Reshaping a minibinder against a HEPN domain-containing protein

The binder covered a mostly helical surface of its target, a HEPN domain-containing protein. A long target helix ran through the site, presenting a strip of aliphatic and aromatic side chains with polar groups along its edge. Neighbouring helices and loops added further nonpolar patches and several charged residues.

Target sequence: MKVKDCSKCRKDILKAARDEYIKSQYAILQDCAFTFAIYATVGTLTAMVRRGRSKEYIQKLFDDIVMIYDTPQLFGKDISVGDLKRSLEKEYGIDFNRINVHIEDEKAFIKSLNEGEKNGTNRT

The starting design was a minibinder of 73 residues in four helices: SRRRRFADRVLRFLGLSEEQAREAARFIAEYAEAKAGRPPTRKDNLLAFARFLERYSDAPFLVAQFRRWVRSQ

Predicted starting complex, target first:
């Protein structure tokens, strides 16, 4: 095997390594974002449990949520996430700026969810 | 892939531009590695991501809940 002393070869190897590192960084971000989305979706589904929705309804809702995120075109239209957000604001009065409002302290909020779940399942 | 595309839509939903997403990716890598003092695990990366959300988001309660959940995993 011949040893090549090539400055171009070193630059190509370094560039390939850097490109792979950058691509791996972005993949890690994507995994984190996916995980956060699942976490937030669990919160949404748990809220539906508290409101007394059936197991079948909640499963179907989860499937729909995943489909909405995975679908570039919804309801026969090319509808962006921004369009969906504006529709919710206009038609249902959803104020997405409320996400910045502090809910009661962490323990009080968790306790409220647990108490609602018990009442929703005919438990005291 | 579908997972990658789904994740990209989530990042856009979070309000990150393409440039901000690259910045987030760099922040996670640098912070997780510096904090861990070793090659970061998935948990280390998730904690770094939560730290980035604290700097970016005005929803500290939601971010705190996510971080607590990650630590318990």
């Amino acid at each position: 095997m011949k040893v090549k002393d090539c400055s171009k070869c070193r630059k190509d190897i370094l560039k390939a390594a850097r490109d792979e590192y950058i691509k791996s960084q972005y993949a890690i971000l994507q995994d984190c974002a996916f995980t956060f989305a699942i976490y937030a979706t669990v919160g949404t589904l748990t809220a539906m449990v508290r409101r007394g929705r059936s197991k079948e309804y909640i499963q179907k809702l989860f499937d729909d949520i995943v489909m909405i995120y995975d679908t570039p075109q919804l309801f026969g239209k090319d509808i962006s996430v921004g369009d969906l957000k504006r529709s919710l604001e206009k038609e249902y009065g959803i104020d997405f700026n409320r996400i910045n409002v502090h809910i009661e302290d962490e323990k009080a909020f968790i306790k409220s969810l647990n108490e609602g779940e018990k009442n929703g399942t005919n438990r005291t | 892939s579908r997972r990658r595309r789904f994740a990209d839509r989530v990042l856009r939903f979070l309000g990150l531009s393409e440039e901000q997403a690259r910045e987030a990716a760099r922040f996670i890598a640098e912070y997780a590695e510096a904090k861990a003092g070793r090659p970061p695990t998935r948990k280390d990366n998730l904690l770094a991501f939560a730290r980035f959300l604290e700097r970016y988001s005005d929803a500290p309660f939601l971010v705190a809940q996510f971080r607590r959940w990650v630590r318990s995993q």

All structures and binding outcomes described here were computed, and however reasonable they look, none was measured. Each variant was built on the best design so far, called the baseline, and compared with it. Target residues are always labelled as such, and all others belong to the binder.

The first variant was L14->W/A21->W/N45->V. L14 in helix 1 had rested on target F36, A21 in helix 2 on target Y26, and N45 in helix 3 on target I28. The variant was predicted to bind worse. W14 and V45 kept the same partners, but W21 moved to target L29, which lost its contacts with A24 and I28 of the binder. F49 also left target F36. The bulky tryptophans may have displaced existing packing, although no mutation was tested separately.

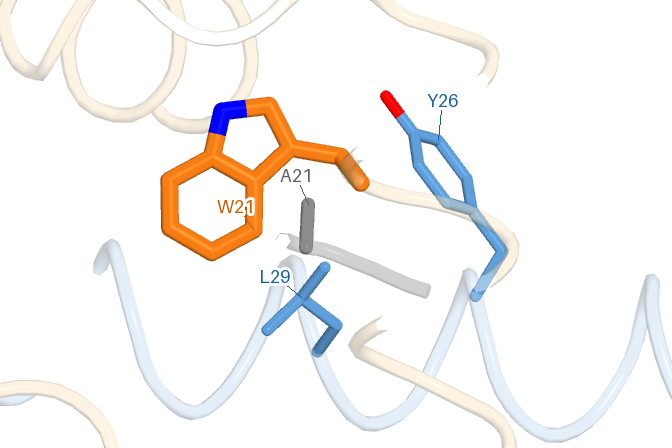
A21->W is shown beside target Y26 and L29, with the old side chain in gray, the new one in orange and target residues in blue. Here and below, any dashes link polar atoms that lie close in one sampled model; the discussion ignores those that don't recur across predictions.

Next came F13->N/R42->Y/L46->V. F13 in helix 1 had touched target V81. In helix 3, R42 had formed a salt bridge with target D31 and a hydrogen bond to target T35, while L46 lay against target C32 and T35. Predicted affinity decreased. The new side chains kept those contacts apart from the salt bridge, but the binder shifted and W69 lost target T35. Removing a charge pair while shrinking two hydrophobic side chains probably loosened the fit.

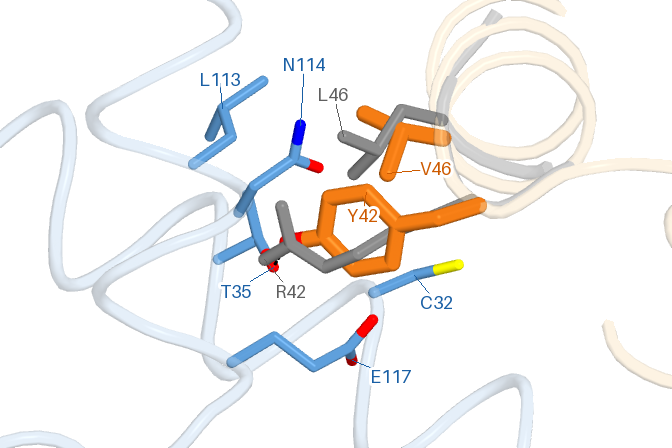
R42->Y and L46->V are shown with target C32, T35, L113, N114 and E117, with the old binder laid onto the new pose.

L46->Q changed only the leucine lying on target C32 and T35. The prediction was essentially unchanged, and the starting design remained the baseline. Glutamine merely grazed those residues, which suggested that close hydrophobic packing at this position contributed little.

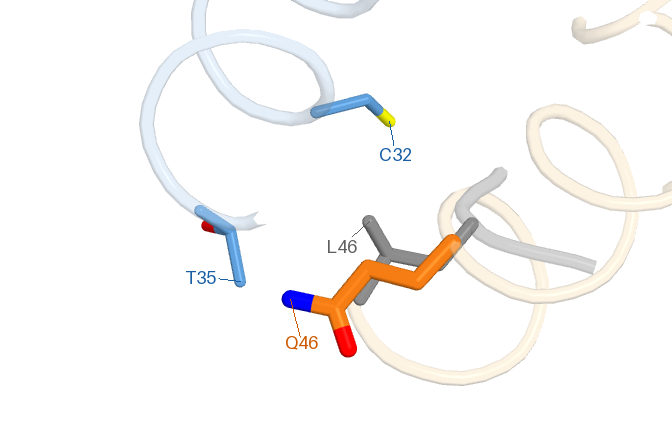
L46->Q is shown next to target C32 and T35.

R26->L/F49->I/R68->H spanned three helices. R26 in helix 2 had only brushed target Q25, F49 in helix 3 had sat among target L29, C32, A33 and F36, and R68 in helix 4 had formed a salt bridge with target E106. This variant came out far behind in the prediction. It could not be placed reliably on the target, so its contacts were unknown. Losing the aromatic ring or the charge pair could each have contributed.

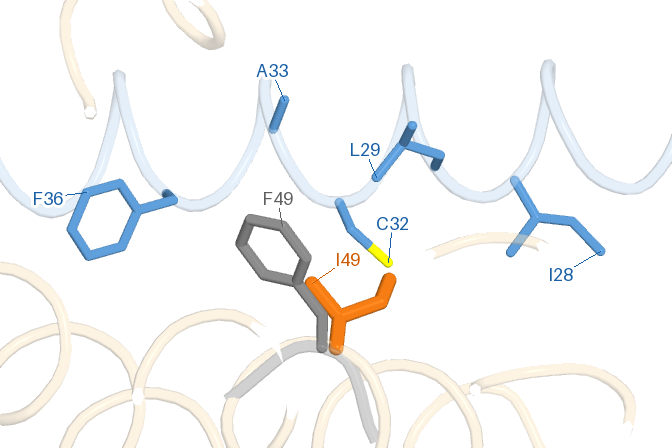
F49->I is shown among target I28, L29, C32, A33 and F36, with the variant laid onto the earlier design's pose.

A21->I enlarged the helix 2 alanine that touched target Y26. The variant was predicted to bind about as well as the baseline and was not kept. Isoleucine met the same tyrosine, with small gains and losses elsewhere, so the site apparently had room for a branched side chain without rewarding it.

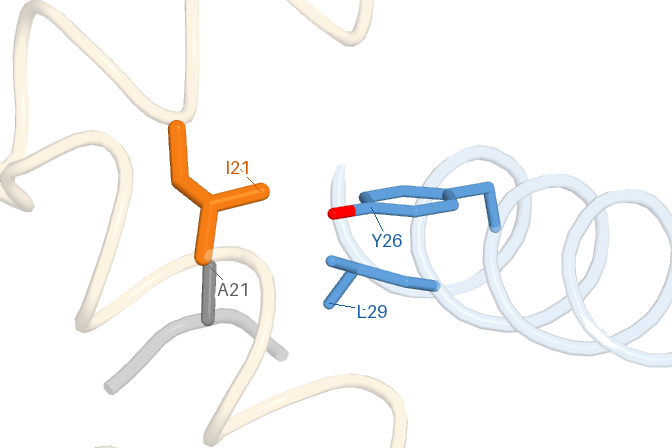
A21->I is shown with target Y26 and L29.

In D8->E/L46->A/R68->K, the helix 1 aspartate had hydrogen-bonded to target Y26 and Q30, L46 had covered target C32 and T35, and R68 had paired with target E106. The result was a poorer predicted binder. E8 held target Q30 but lost the tyrosine, A46 scarcely reached target C32, and K68 had no lasting partner. Both charges were conserved, so the reach and shape of these side chains may have mattered, though the cost could not be assigned to any one.

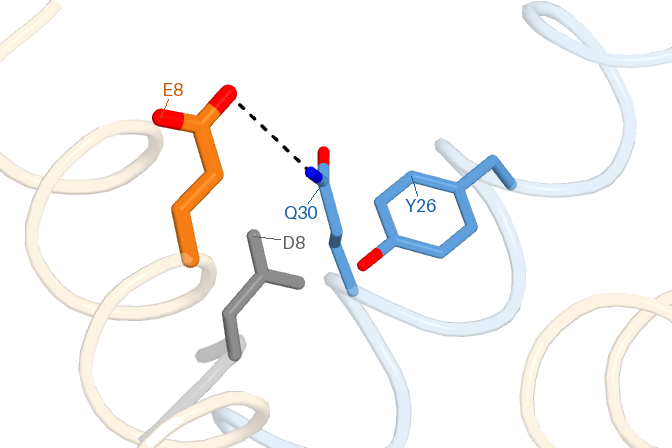
D8->E is shown beside target Y26 and Q30.

R3->Q/F6->H/F49->R altered two helix 1 residues, R3 on target F34 and F6 on target F34, A37 and Y69, along with the phenylalanine amid target L29, C32, A33 and F36. Predicted affinity decreased sharply, and no trustworthy arrangement of the complex emerged. Burying a charge in a nonpolar patch is usually costly, making R49 a likely cause, but the more polar H6 could also have hurt.

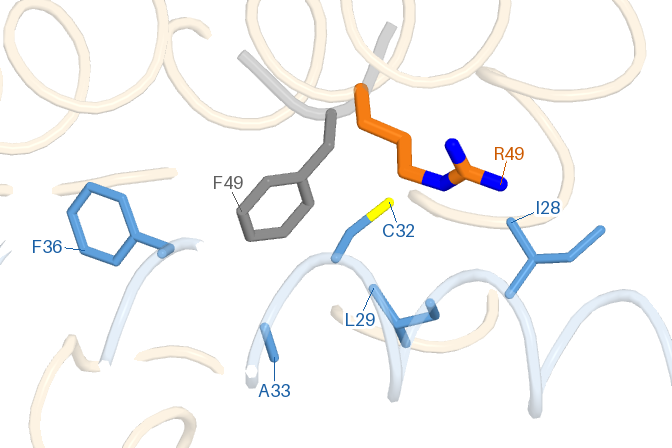
F49->R is shown among target I28, L29, C32, A33 and F36, with the variant superimposed on the earlier design's pose.

F61->H replaced a helix 4 ring that had leaned on target I103, E106 and F109. It came out level in the prediction and was set aside. Histidine lay against target I99 and N100 and hydrogen-bonded to the backbone of the former, perhaps trading the old contacts for others of similar worth.

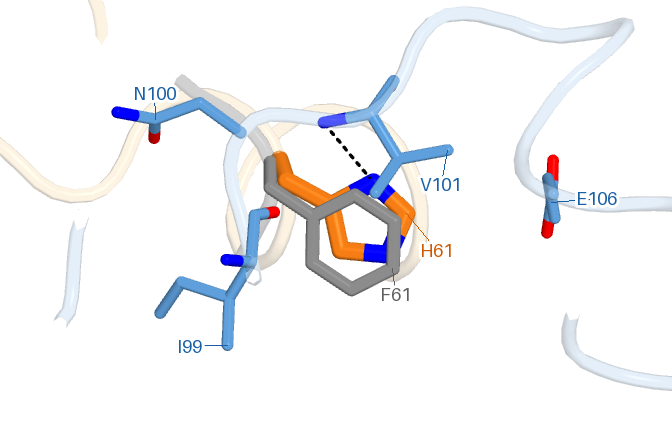
F61->H is shown with target I99, N100, V101 and E106, with the old binder laid onto the new pose.

A64->P changed a helix 4 residue that had no stable contact with the target. This variant was predicted to bind better and became the baseline. Proline had no steady partner either, but R9 exchanged a hydrogen bond to the backbone of target Y69 for a salt bridge with target D70, and F13 gained target I68. Meanwhile A59 left target I99 and F61 left target I103. Proline restricts the backbone and can bend a helix, so the benefit was probably indirect, arising from how the binder settled.

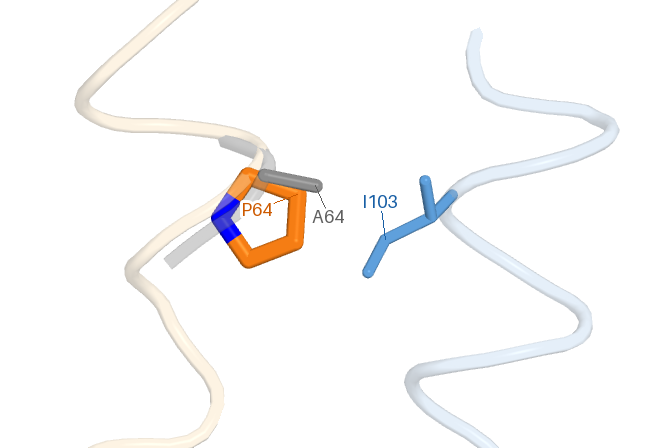
A64->P is shown near target I103, with the old binder laid onto the new pose.

With P64 in place, R26->K/F49->H/R68->K revisited the arginine skimming target Q25, the ring among target L29, C32, A33 and F36, and the salt bridge to target E106. The variant was far inferior by the score. K26 reached target I22 and K68 hardly met target E106. H49 turned toward target Q25, I28 and L29, while A24, A25 and I28 of the binder all lost target L29. Every replacement of F49 had now accompanied a large predicted loss, pointing to a need for its nonpolar ring, although other mutations were always present.

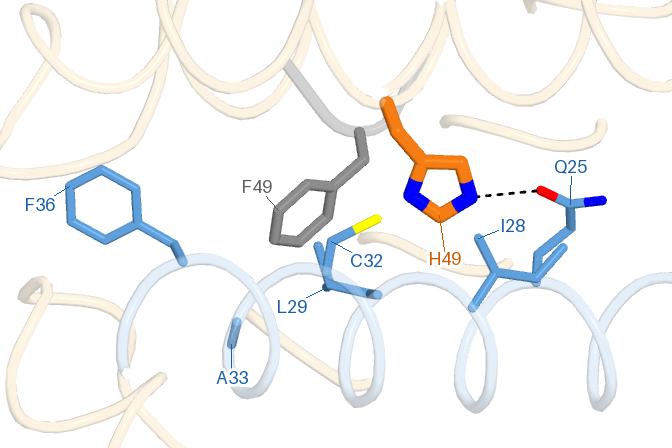
F49->H is shown with target Q25, I28, L29, C32, A33 and F36.

R67->K exchanged a helix 4 arginine that made no consistent target contact. Predicted affinity held steady, and the baseline stayed. Lysine likewise found no partner, as might be expected for a conservative change away from the interface.

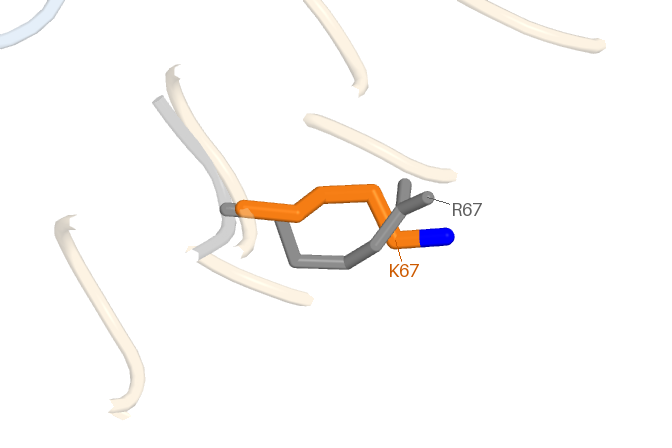
R67->K is shown with no target residue close enough to be drawn.

F13->L acted on a ring that, in this baseline, touched target I68, Y69, S80, V81 and L84, while its backbone hydrogen-bonded to that of target V81. The variant was about equal by the score and was not adopted. Leucine retained target Y69 and V81 and the backbone bond, which seemed sufficient in this setting.

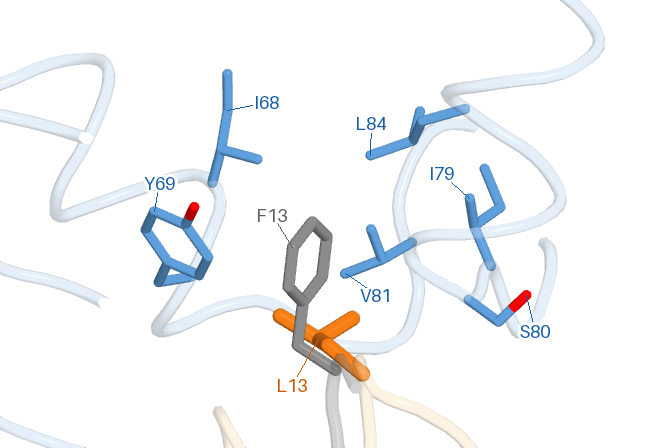
F13->L is shown among target I68, Y69, I79, S80, V81 and L84.

F13->L/D58->E/P60->I combined that mutation in the patch around target V81 with two others. In the baseline, loop residue D58 touched target G82 and formed a salt bridge with target R86, and P60 began helix 4 against target F36. The variant came out neither ahead nor behind in the prediction, so the baseline stood. L13 behaved as before, while E58 and I60 had no regular partners. The contacts did not explain why these losses cost nothing apparent.

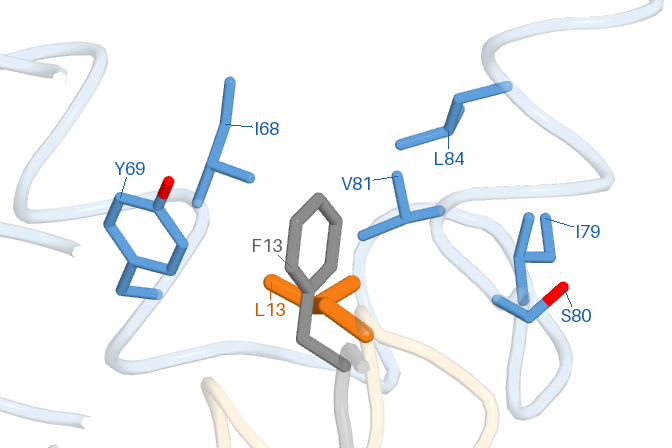
The F13->L mutation of this variant is shown with target I68, Y69, I79, S80, V81 and L84.

V10->M/A25->Y/N45->F enlarged three residues facing the long target helix. V10 in helix 1 had touched target A33 and A37, A25 in helix 2 had met target Q25, Y26 and L29, and N45 had rested on target I28. The combination was predicted to bind worse. M10 exchanged target A33 for target Y69, and Y25 and F45 kept their partners, but A21 lost target Y26 and binder I28 lost target L29. The added bulk may have propped helix 2 away from the surface.

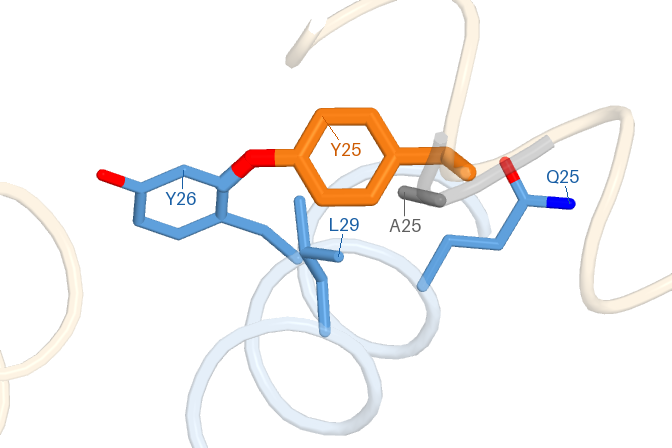
A25->Y is shown against target Q25, Y26 and L29.

D58->E/P60->A/Q65->R changed the aspartate at target G82 and R86, the proline on target F36, and a helix 4 glutamine whose backbone hydrogen-bonded to target Y39. Predicted affinity increased, and all three mutations joined the baseline. E58 preserved the aspartate's contacts, whereas A60 had no steady ones. R65 kept its backbone bond, lay along target I99 and I103, and added a hydrogen bond to the backbone of target I99. F61 also gained target K85. Arginine's long stem and polar tip plausibly suited this mixed surface, but its contribution was not isolated.

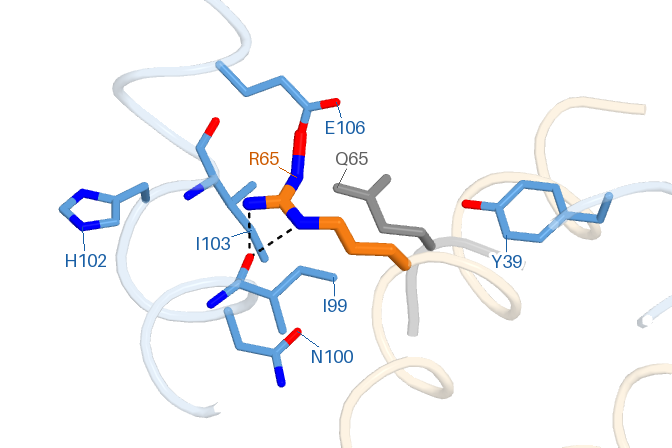
Q65->R is shown with target Y39, I99, N100, H102, I103 and E106.

F13->L/A21->I/P64->G replaced the ring in the patch around target V81, the alanine on target Y26, and the proline, which by now touched target N100. It came out behind in the prediction. L13 kept target Y69 and S80 and the backbone bond, I21 stayed on target Y26, and G64 made no persistent contact. Flexible glycine may have undone the restraint supplied by proline, though the smaller side chain at position 13 could also have been responsible.

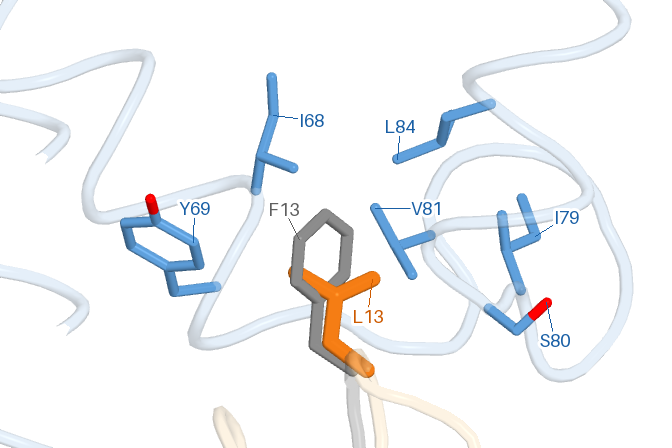
F13->L from this combination is shown beside target I68, Y69, I79, S80, V81 and L84.

F13->L was then made alone on the same baseline, where the ring still contacted target I68, Y69, S80, V81 and L84. The variant was a poorer predicted binder. Leucine kept the backbone bond but no longer reached target I68 or L84, and R65 lost target I103. Because this mutation had been neutral earlier, its cost seemed to depend on the rest of the binder, possibly through the packing of R65.

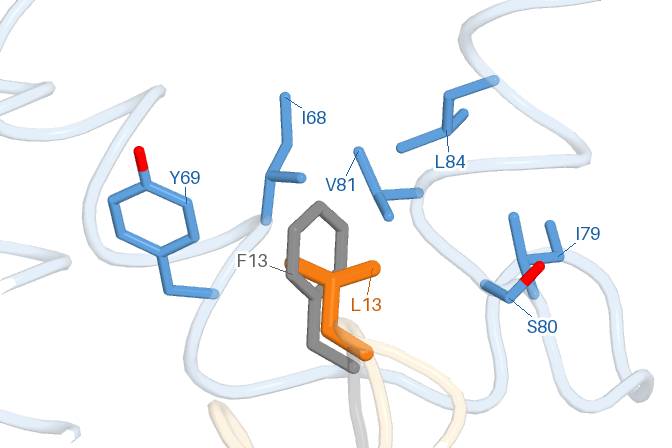
F13->L is shown surrounded by target I68, Y69, I79, S80, V81 and L84.

The best design overall carried D58->E/P60->A/A64->P/Q65->R. It was predicted to bind far better than the starting design, and its interface was modelled with confidence.

Final sequence: SRRRRFADRVLRFLGLSEEQAREAARFIAEYAEAKAGRPPTRKDNLLAFARFLERYSEAAFLVPRFRRWVRSQ

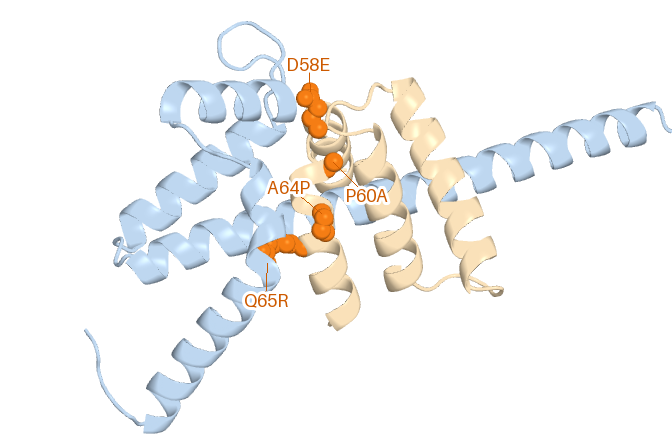
The whole final complex is shown with the target in pale blue, the binder in pale orange and the side chains that differ from the start as orange spheres.

Taken together, the predictions favored a close hydrophobic fit along the long target helix. Phenylalanine at position 49 appeared central, covering target L29, C32, A33 and F36, with F6, V10, L11, L14, L53, L62, F66 and W69 extending the nonpolar face. Phenylalanine was also the safer choice at position 13, against the patch around target V81. Around this core, the favored designs kept polar side chains of suitable reach: D8 for target Y26 and Q30, R9 for target D70, R42 for target D31, an acidic residue at 58 for target R86, and R68 for target E106.

The predicted gains came from helix 4 and the loop before it, through proline at 64 and then arginine at 65 together with E58 and A60. Positions 21, 46, 61 and 67 each tolerated a substitution without benefit. On evidence drawn from combined mutations, the predictions argued against smaller or polar replacements for F49, against giving up the salt bridges of R42 and R68, and against crowding large aromatic rings into positions 21 and 25, where alanine already fitted the target.